Shaping a minibinder against TM_0983

TM_0983 is a small bacterial protein, thought to be a sulfur carrier. The site considered here combines a loop containing proline, valine and cysteine with neighboring helical surfaces that mix nonpolar and charged side chains.

The target sequence is: MAKYQVTKTLDVRGEVCPVPDVETKRALQNMKPGEILEVWIDYPMSKERIPETVKKLGHEVLEIEEVGPSEWKIYIKVK

The starting design, an 86-residue minibinder, is: SPPLSEAEREELRAFFRKRRDIFLRNFGLSGDADLDALAEEFVESGDKLILELVLFVQENFEDNEADFVDNMRGVIAFMRRRRAQQ

Here is the predicted structure of the unmutated complex.
Amino acid sequence: MAKYQVTKTLDVRGEVCPVPDVETKRALQNMKPGEILEVWIDYPMSKERIPETVKKLGHEVLEIEEVGPSEWKIYIKVK
Amino acid sequence: SPPLSEAEREELRAFFRKRRDIFLRNFGLSGDADLDALAEEFVESGDKLILELVLFVQENFEDNEADFVDNMRGVIAFMRRRRAQQ
């Protein structure tokens, strides 16, 4: 069973800063409190930058999951 | 995607104009005409995601030229890919 009930998936693999950060911000703006965004990345800098952006916006980073070589999923709960 | 307003277009032009030296130094531009042409590429891209990317770079990387340049290279490449897809 899935660890989280993901409301929306954002795939930003192949993108470099600042695109993953901004796309994450835009996705969160269109979501409701309690919903969960899954962000799929393959750029290592995004693993640090996206959580910073998310926290500044007042949302919660639930987990950063490594899902393959140089691939991660970031789970974000909308506040 | 709705087109940019006149105010948003001028905001893009002002962004490049205010950062003339950084752009001329780092992006292979020969002078103001090249910089204006780059700014007009952004204006002609015509979408709010591109503006939002530019404003994100302004807000987060203005104090570090290397980071500003790296991020603006990313924005330029992204803008050009989106234009090619239009």
């Amino acid at each position: 069973m899935a660890k989280y009930q993901v409301t929306k998936t954002l795939d930003v693999r192949g993108e470099v800063c600042p695109v993953p950060d901004v796309e994450t911000k835009r996705a969160l703006q269109n979501m409701k409190p309690g919903e969960i965004l899954e962000v799929w990345i393959d750029y290592p800098m995004s693993k640090e930058r996206i959580p910073e952006t998310v926290k500044k916006l007042g949302h919660e980073v639930l987990e950063i999951e490594e899902v393959g070589p140089s691939e991660w999923k970031i789970y974000i709960k909308v506040k | 995607s709705p087109p940019l307003s006149e105010a948003e277009r001028e905001e893009l032009r002002a962004f490049f104009r205010k950062r003339r030296d950084i752009f001329l130094r780092n992006f292979g531009l020969s002078g103001d005409a090249d910089l204006d042409a780059l700014a007009e590429e952004f204006v002609e891209s015509g979408d709010k995601l591109i503006l939002e990317l530019v404003l994100f770079v302004q807000e987060n990387f203005e104090d570090n030229e290397a980071d500003f340049v790296d991020n603006m290279r990313g924005v330029i490449a992204f803008m050009r890919r989106r234009r090619a897809q239009q």

The binder meets the target with its third and fourth helices. From helix 3, L53, F56 and V57 gather around a nonpolar patch formed by the target's P18, V19 and V22. Nearby, binder L49 lies against target E23 and R26, and binder F61 rests on target R49. From helix 4, N71 and V75 touch target P18, F78 covers target E15 and V19, and R81 forms a salt bridge with that same E15.

All structures here are computed, and every verdict on binding comes from a predicted score for the interface, not a measurement. Each trial makes one or more swaps in the running best, initially the starting design, and is compared with it.

Trial 1 makes the swap E52D in helix 3, and predicted binding is improved. The glutamate lies against target V22 and R26 and forms a salt bridge with the arginine. Aspartate, one carbon shorter, keeps the bridge and gives up the V22 contact. The shorter acid may hold the charge pair with less flexibility to lose. E52D is carried forward.

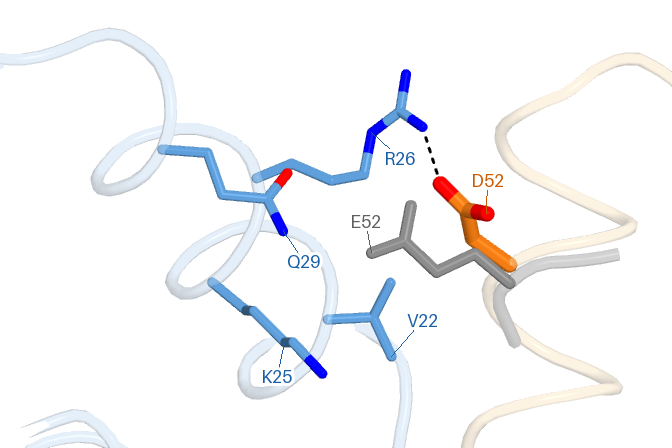
E52D beside target V22, K25, R26 and Q29, with the old side chain in gray, the new one in orange and target residues in blue. The close-ups each come from a single predicted structure, whose polar contacts are dashed; the text counts only contacts that most of the models share.

Trial 2, L53V in helix 3, is computed to be unfavorable. Both leucine and valine touch target P18, V19 and V22, so the list of partners does not explain the loss. Valine is shorter and branches close to the backbone, so it may fill the space less snugly or suit the helix less well. L53 stays.

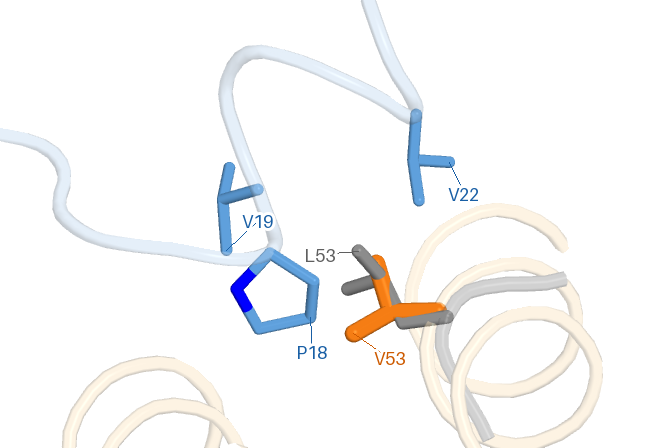
L53V with target P18, V19 and V22.

Trial 3 tries S30K, and predicted binding is essentially unchanged. This position sits in a binder loop, where neither serine nor lysine makes lasting contact with the target. The added charge presumably has nothing to act on, and the running best keeps S30.

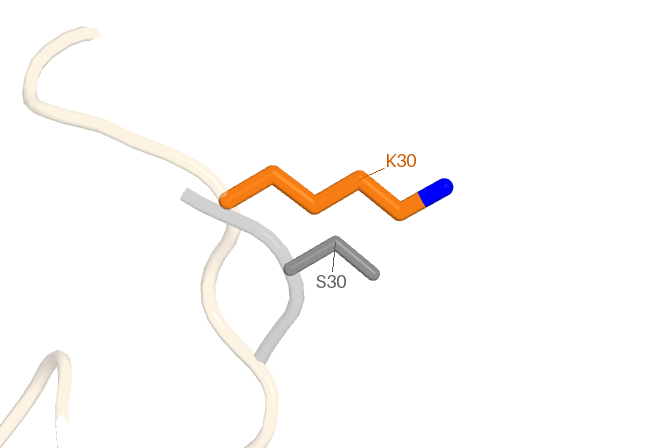
S30K, with no target residue near enough to be drawn.

Trial 4 pairs D52E with N71G, and the result is inferior by the score. The restored glutamate lies against target V22 and R26 and forms salt bridges with K25 and R26. In helix 4, the asparagine that rested on target P18 becomes a glycine that only grazes C17 and P18, while binder F61 picks up a contact with target C17. Undoing the first trial probably costs something, and glycine may loosen the helix, but its share cannot be separated here. Neither swap is kept.

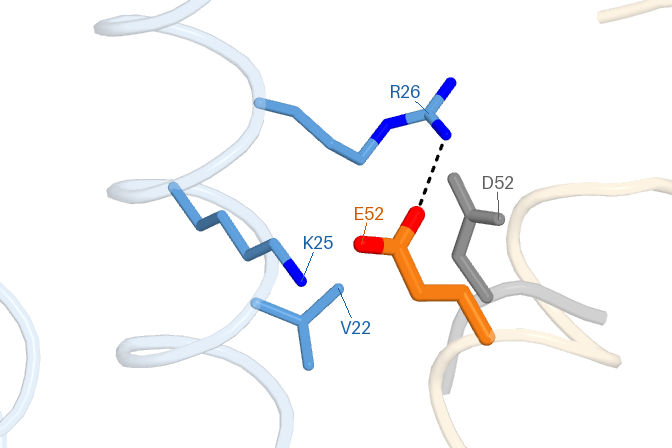
D52E with target V22, K25 and R26.

Trial 5 introduces L49Q in helix 3, a large predicted loss. Like leucine, glutamine lies against target E23 and R26, and it adds a hydrogen bond to E23. Elsewhere, however, binder F56 loses touch with target D21, and binder F61 with target R49. A polar side chain here may shift how the whole helix sits, at a cost the new bond cannot repay. L49 stays.

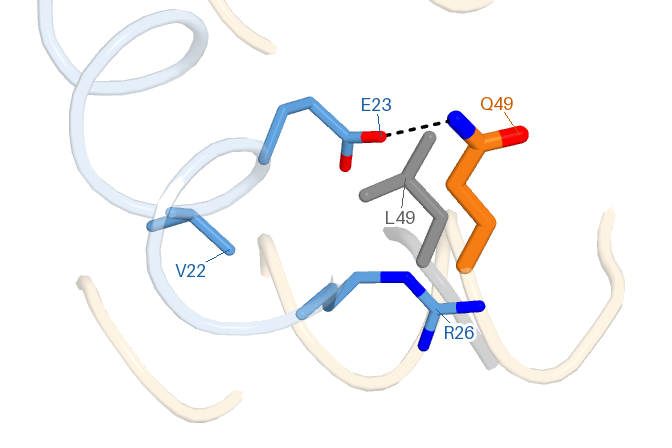
L49Q with target V22, E23 and R26.

Trial 6, D52K, is expected to reduce affinity sharply. The aspartate pairs with target R26, whereas the lysine variant cannot be placed reliably on the target, so its contacts are unknown. The likely trouble is charge reversal, which would put a positive side chain beside the target's positive K25 and R26. D52 is retained.

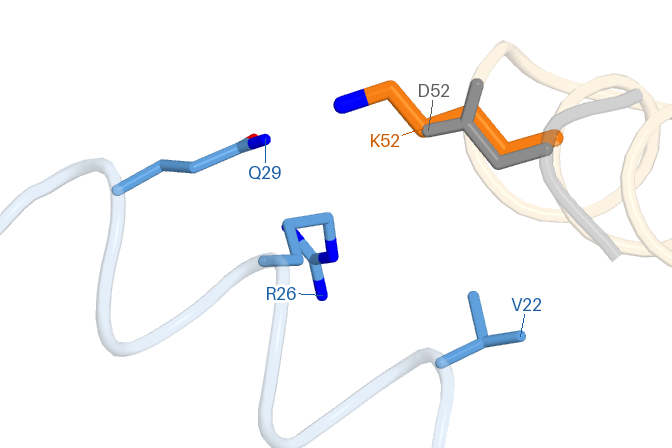
D52K with target V22, R26 and Q29.

Trial 7 tests L49K, and predicted binding is greatly reduced. Lysine touches target E23 and forms a salt bridge with it, but loses leucine's contact with target R26. This position lies between opposite charges, so a side chain that attracts one may well repel the other. The running best keeps its leucine.

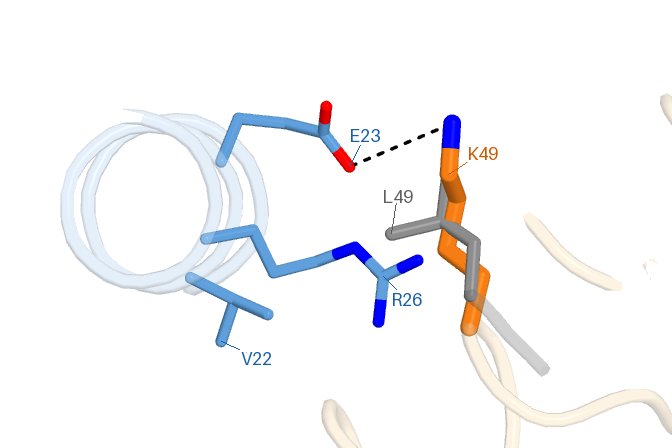
L49K with target V22, E23 and R26.

Trial 8 makes the swap F61D in helix 3, which is computed to be unfavorable. The phenylalanine rests against target R49, while the aspartate finds no stable partner. An acid near an arginine might seem a natural match, but no salt bridge appears. The broad ring probably offers a surface that the short acid cannot replace, and F61 stays.

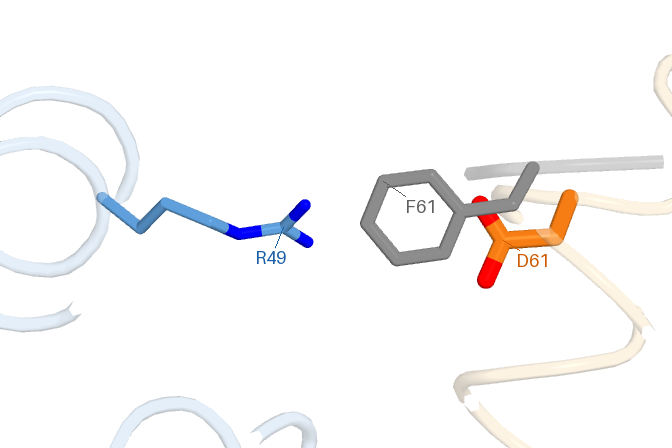
F61D with target R49.

Trial 9, L49E, is far inferior by the score. Glutamate still lies against target E23 and R26, but it brings its negative charge close to that of E23. As with glutamine, binder F56 parts from target D21 and binder F61 from target R49. Repulsion may contribute, although the neutral glutamine also fares badly, which points to lost hydrophobic character as the shared problem. The swap is dropped.

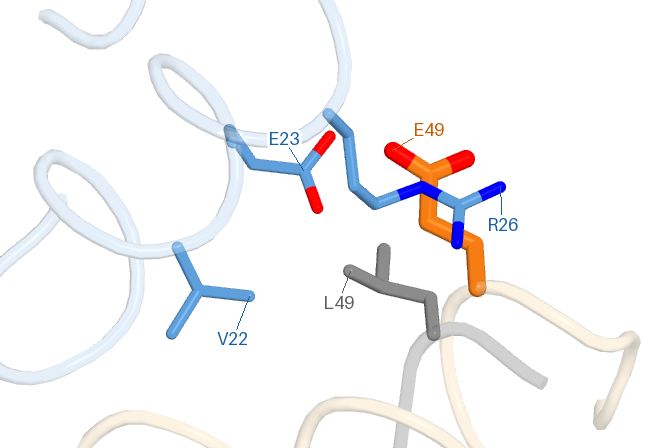
L49E with target V22, E23 and R26.

Trial 10 introduces V75A in helix 4 and is expected to enhance affinity. Alanine keeps valine's contact with target P18, and a new salt bridge appears between binder E59 and target K25. One reading is that less bulk over the proline lets the binder settle into a position where this charge pair can form. V75A joins E52D in the running best.

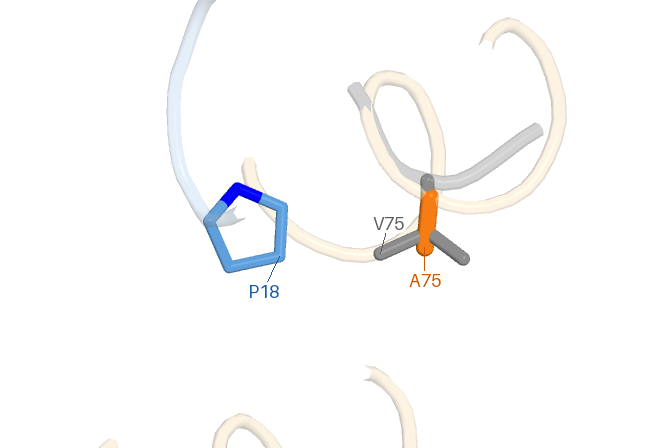
V75A with target P18.

Trial 11 combines L49F with D70N, and predicted binding is about the same. Phenylalanine keeps leucine's contacts with target E23 and R26 and also reaches V22. In helix 4, D70 only brushes target C17, and asparagine brushes both C17 and Y43. Meanwhile, binder D52 loses some packing against target R26. A larger hydrophobic residue seems tolerated at position 49, though the two swaps could be offsetting each other. Neither is carried forward.

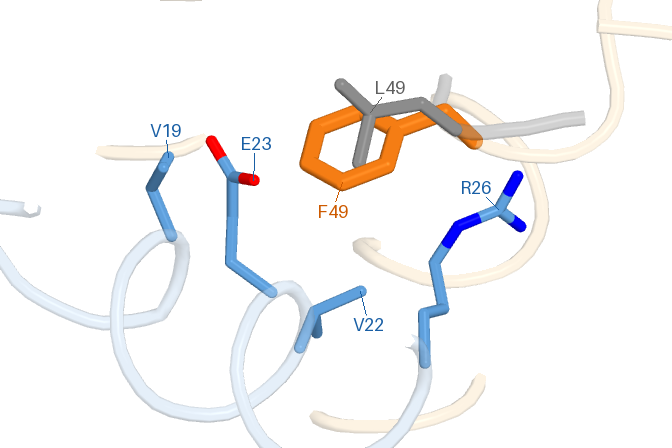
L49F with target V19, V22, E23 and R26.

Trial 12 tries L49H, a predicted loss. Histidine stays against target R26 and trades leucine's packing on target E23 for a hydrogen bond. The drop is milder than with glutamine, lysine or glutamate, perhaps because a flat ring preserves some of the packing that a hydrophobic residue provides. L49 again stays.

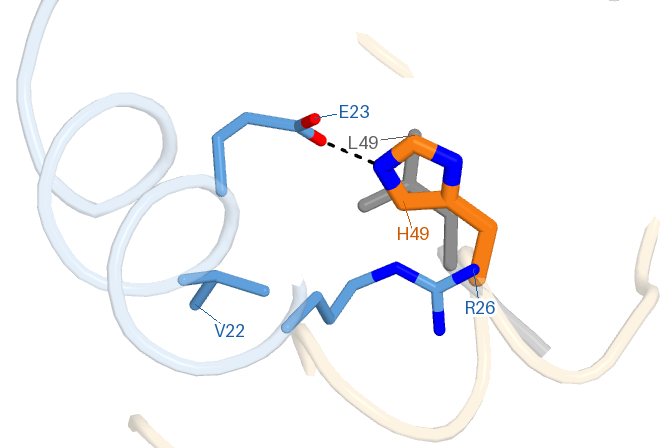
L49H with target V22, E23 and R26.

Trial 13, A75R, is computed to be strongly unfavorable. Alanine sits directly against target P18, and with arginine there is no dependable model of the complex. A long, charged side chain probably finds neither room nor a partner at this nonpolar spot. The running best keeps A75.

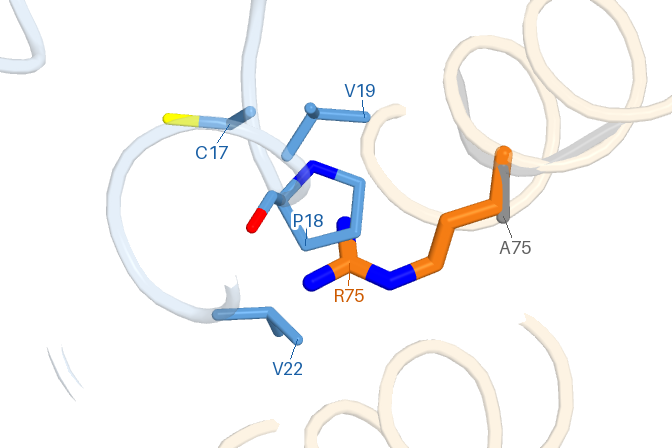
A75R laid onto the earlier design's pose, with target C17, P18, V19 and V22.

Trial 14 tests F56R in helix 3, and predicted binding is severely reduced. The phenylalanine spans target P18, D21 and V22, while the arginine variant has no well-defined position on the target. Arginine could in principle pair with D21, but that prospect apparently does not make up for removing a hydrophobic ring from the middle of the interface. F56 is retained.

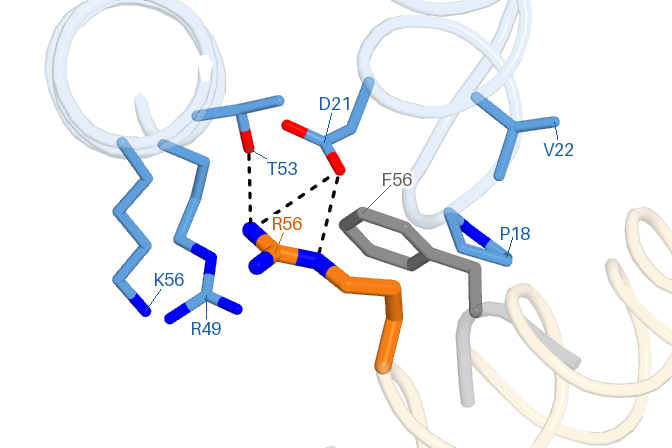
F56R with target P18, D21, V22, R49, T53 and K56.

Trial 15 makes L53V and A75Y together, for a large predicted loss. In the running best, L53 covers target P18, V19 and V22, and A75 meets P18. With both replaced, the binder's placement becomes uncertain. L53V alone gave a more moderate loss in trial 2, so crowding by tyrosine plausibly adds to the damage, though A75Y is not tested by itself. Both swaps are discarded.

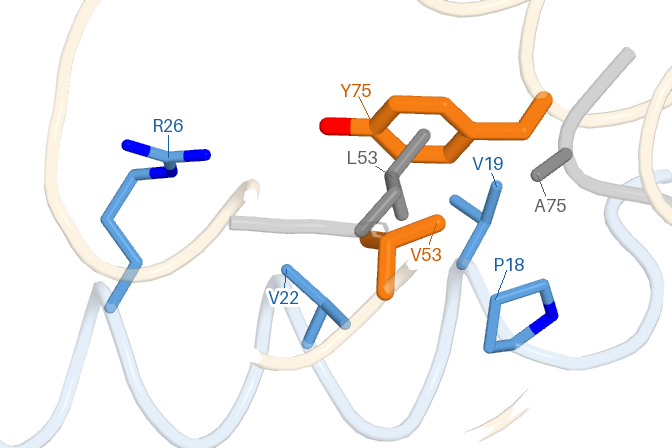
L53V and A75Y with target P18, V19, V22 and R26.

Trial 16, F56V, is expected to reduce affinity greatly. Where the ring reaches across target P18, D21 and V22, valine yields no trustworthy arrangement of the two proteins. Since valine is also nonpolar, hydrophobicity alone seems insufficient here, and the size and shape of the ring probably matter. F56 stays.

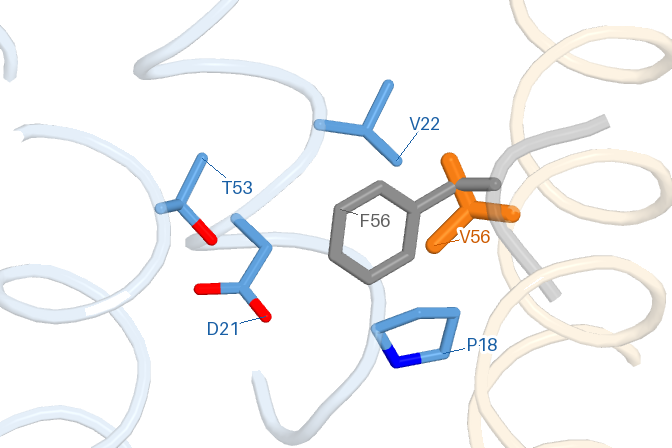
F56V with target P18, D21, V22 and T53.

Trial 17 pairs L53M with N71G and is inferior by the score. Methionine keeps leucine's contacts with target P18, V19 and V22, while glycine replaces asparagine's packing on P18 with only a light touch on C17 and P18. Binder F61 gains a contact with target C17, but binder L49 and D52 lose packing on target E23 and R26 respectively, and the bridge from binder E59 to target K25 disappears. Either swap could be behind this rearrangement, and neither is kept.

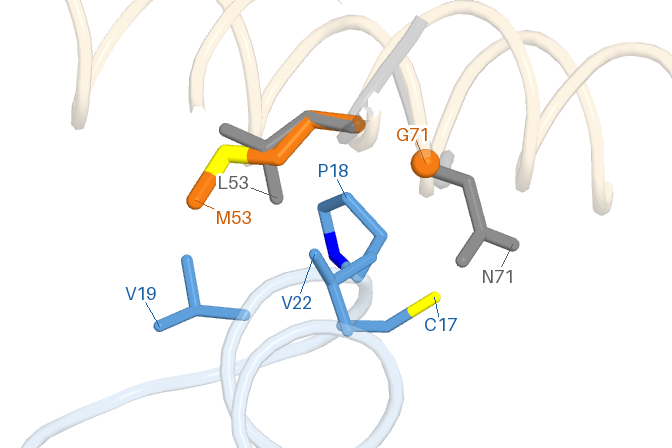
L53M and N71G with target C17, P18, V19 and V22.

Trial 18 combines K48S with D67M, a predicted gain. In helix 3, K48 makes only glancing contact with target R26, whereas serine hydrogen-bonds to that arginine through both backbone and side chain. Position 67, in helix 4, has no persistent target contact as either aspartate or methionine. The new bonds and the removal of a positive charge near R26 offer a plausible explanation, but the swaps arrive together, and an indirect effect of D67M cannot be excluded. Both are kept.

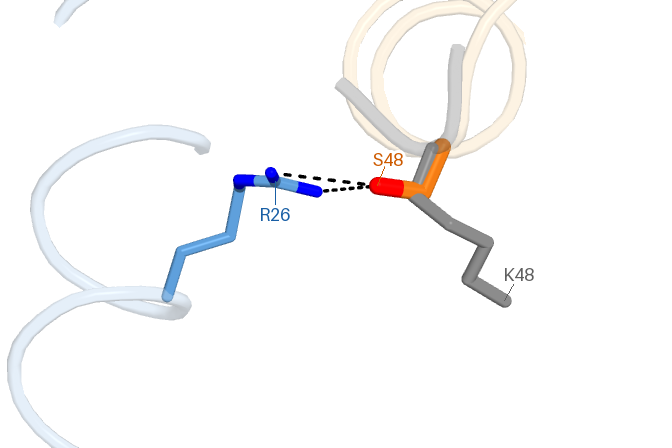
K48S with target R26.

The best design overall carries K48S, E52D, D67M and V75A. It is far superior to the start by the score, and its interface is modelled with confidence, including a hydrogen bond from binder N60 to target K56.

Its sequence is: SPPLSEAEREELRAFFRKRRDIFLRNFGLSGDADLDALAEEFVESGDSLILDLVLFVQENFEDNEAMFVDNMRGAIAFMRRRRAQQ

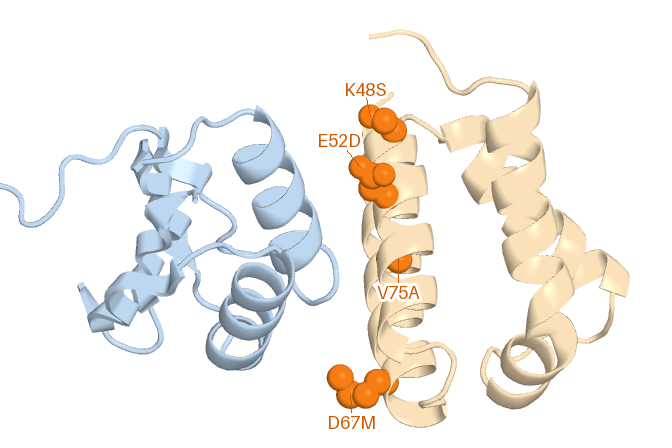
The whole final complex, with the target in pale blue, the binder in pale orange and the side chains that differ from the start as orange spheres.

The predictions favor a binder that fits closely around the target's P18, V19 and V22. On the binder, that means a large aromatic ring at position 56, leucine in preference to valine at 53, and a small alanine at 75, with V57, N71 and F78 completing the surface. Position 49 favors a hydrophobic residue even though its target neighbors are charged, and position 61 does better with phenylalanine than with aspartate against the target's arginine.

Around that center, the predictions favor partners for the target's charges: a short acid at binder position 52 for target R26, possibly helped by serine at 48, along with binder E59 facing target K25 and binder R81 facing target E15. They disfavor a positive charge at 52, polar or charged residues at 49, bulk at 75 and loss of the ring at 56. Glycine at 71 is also suspect, though it is seen only alongside other swaps. On this target, an added hydrogen bond or salt bridge is not expected to help when it comes at the expense of hydrophobic packing.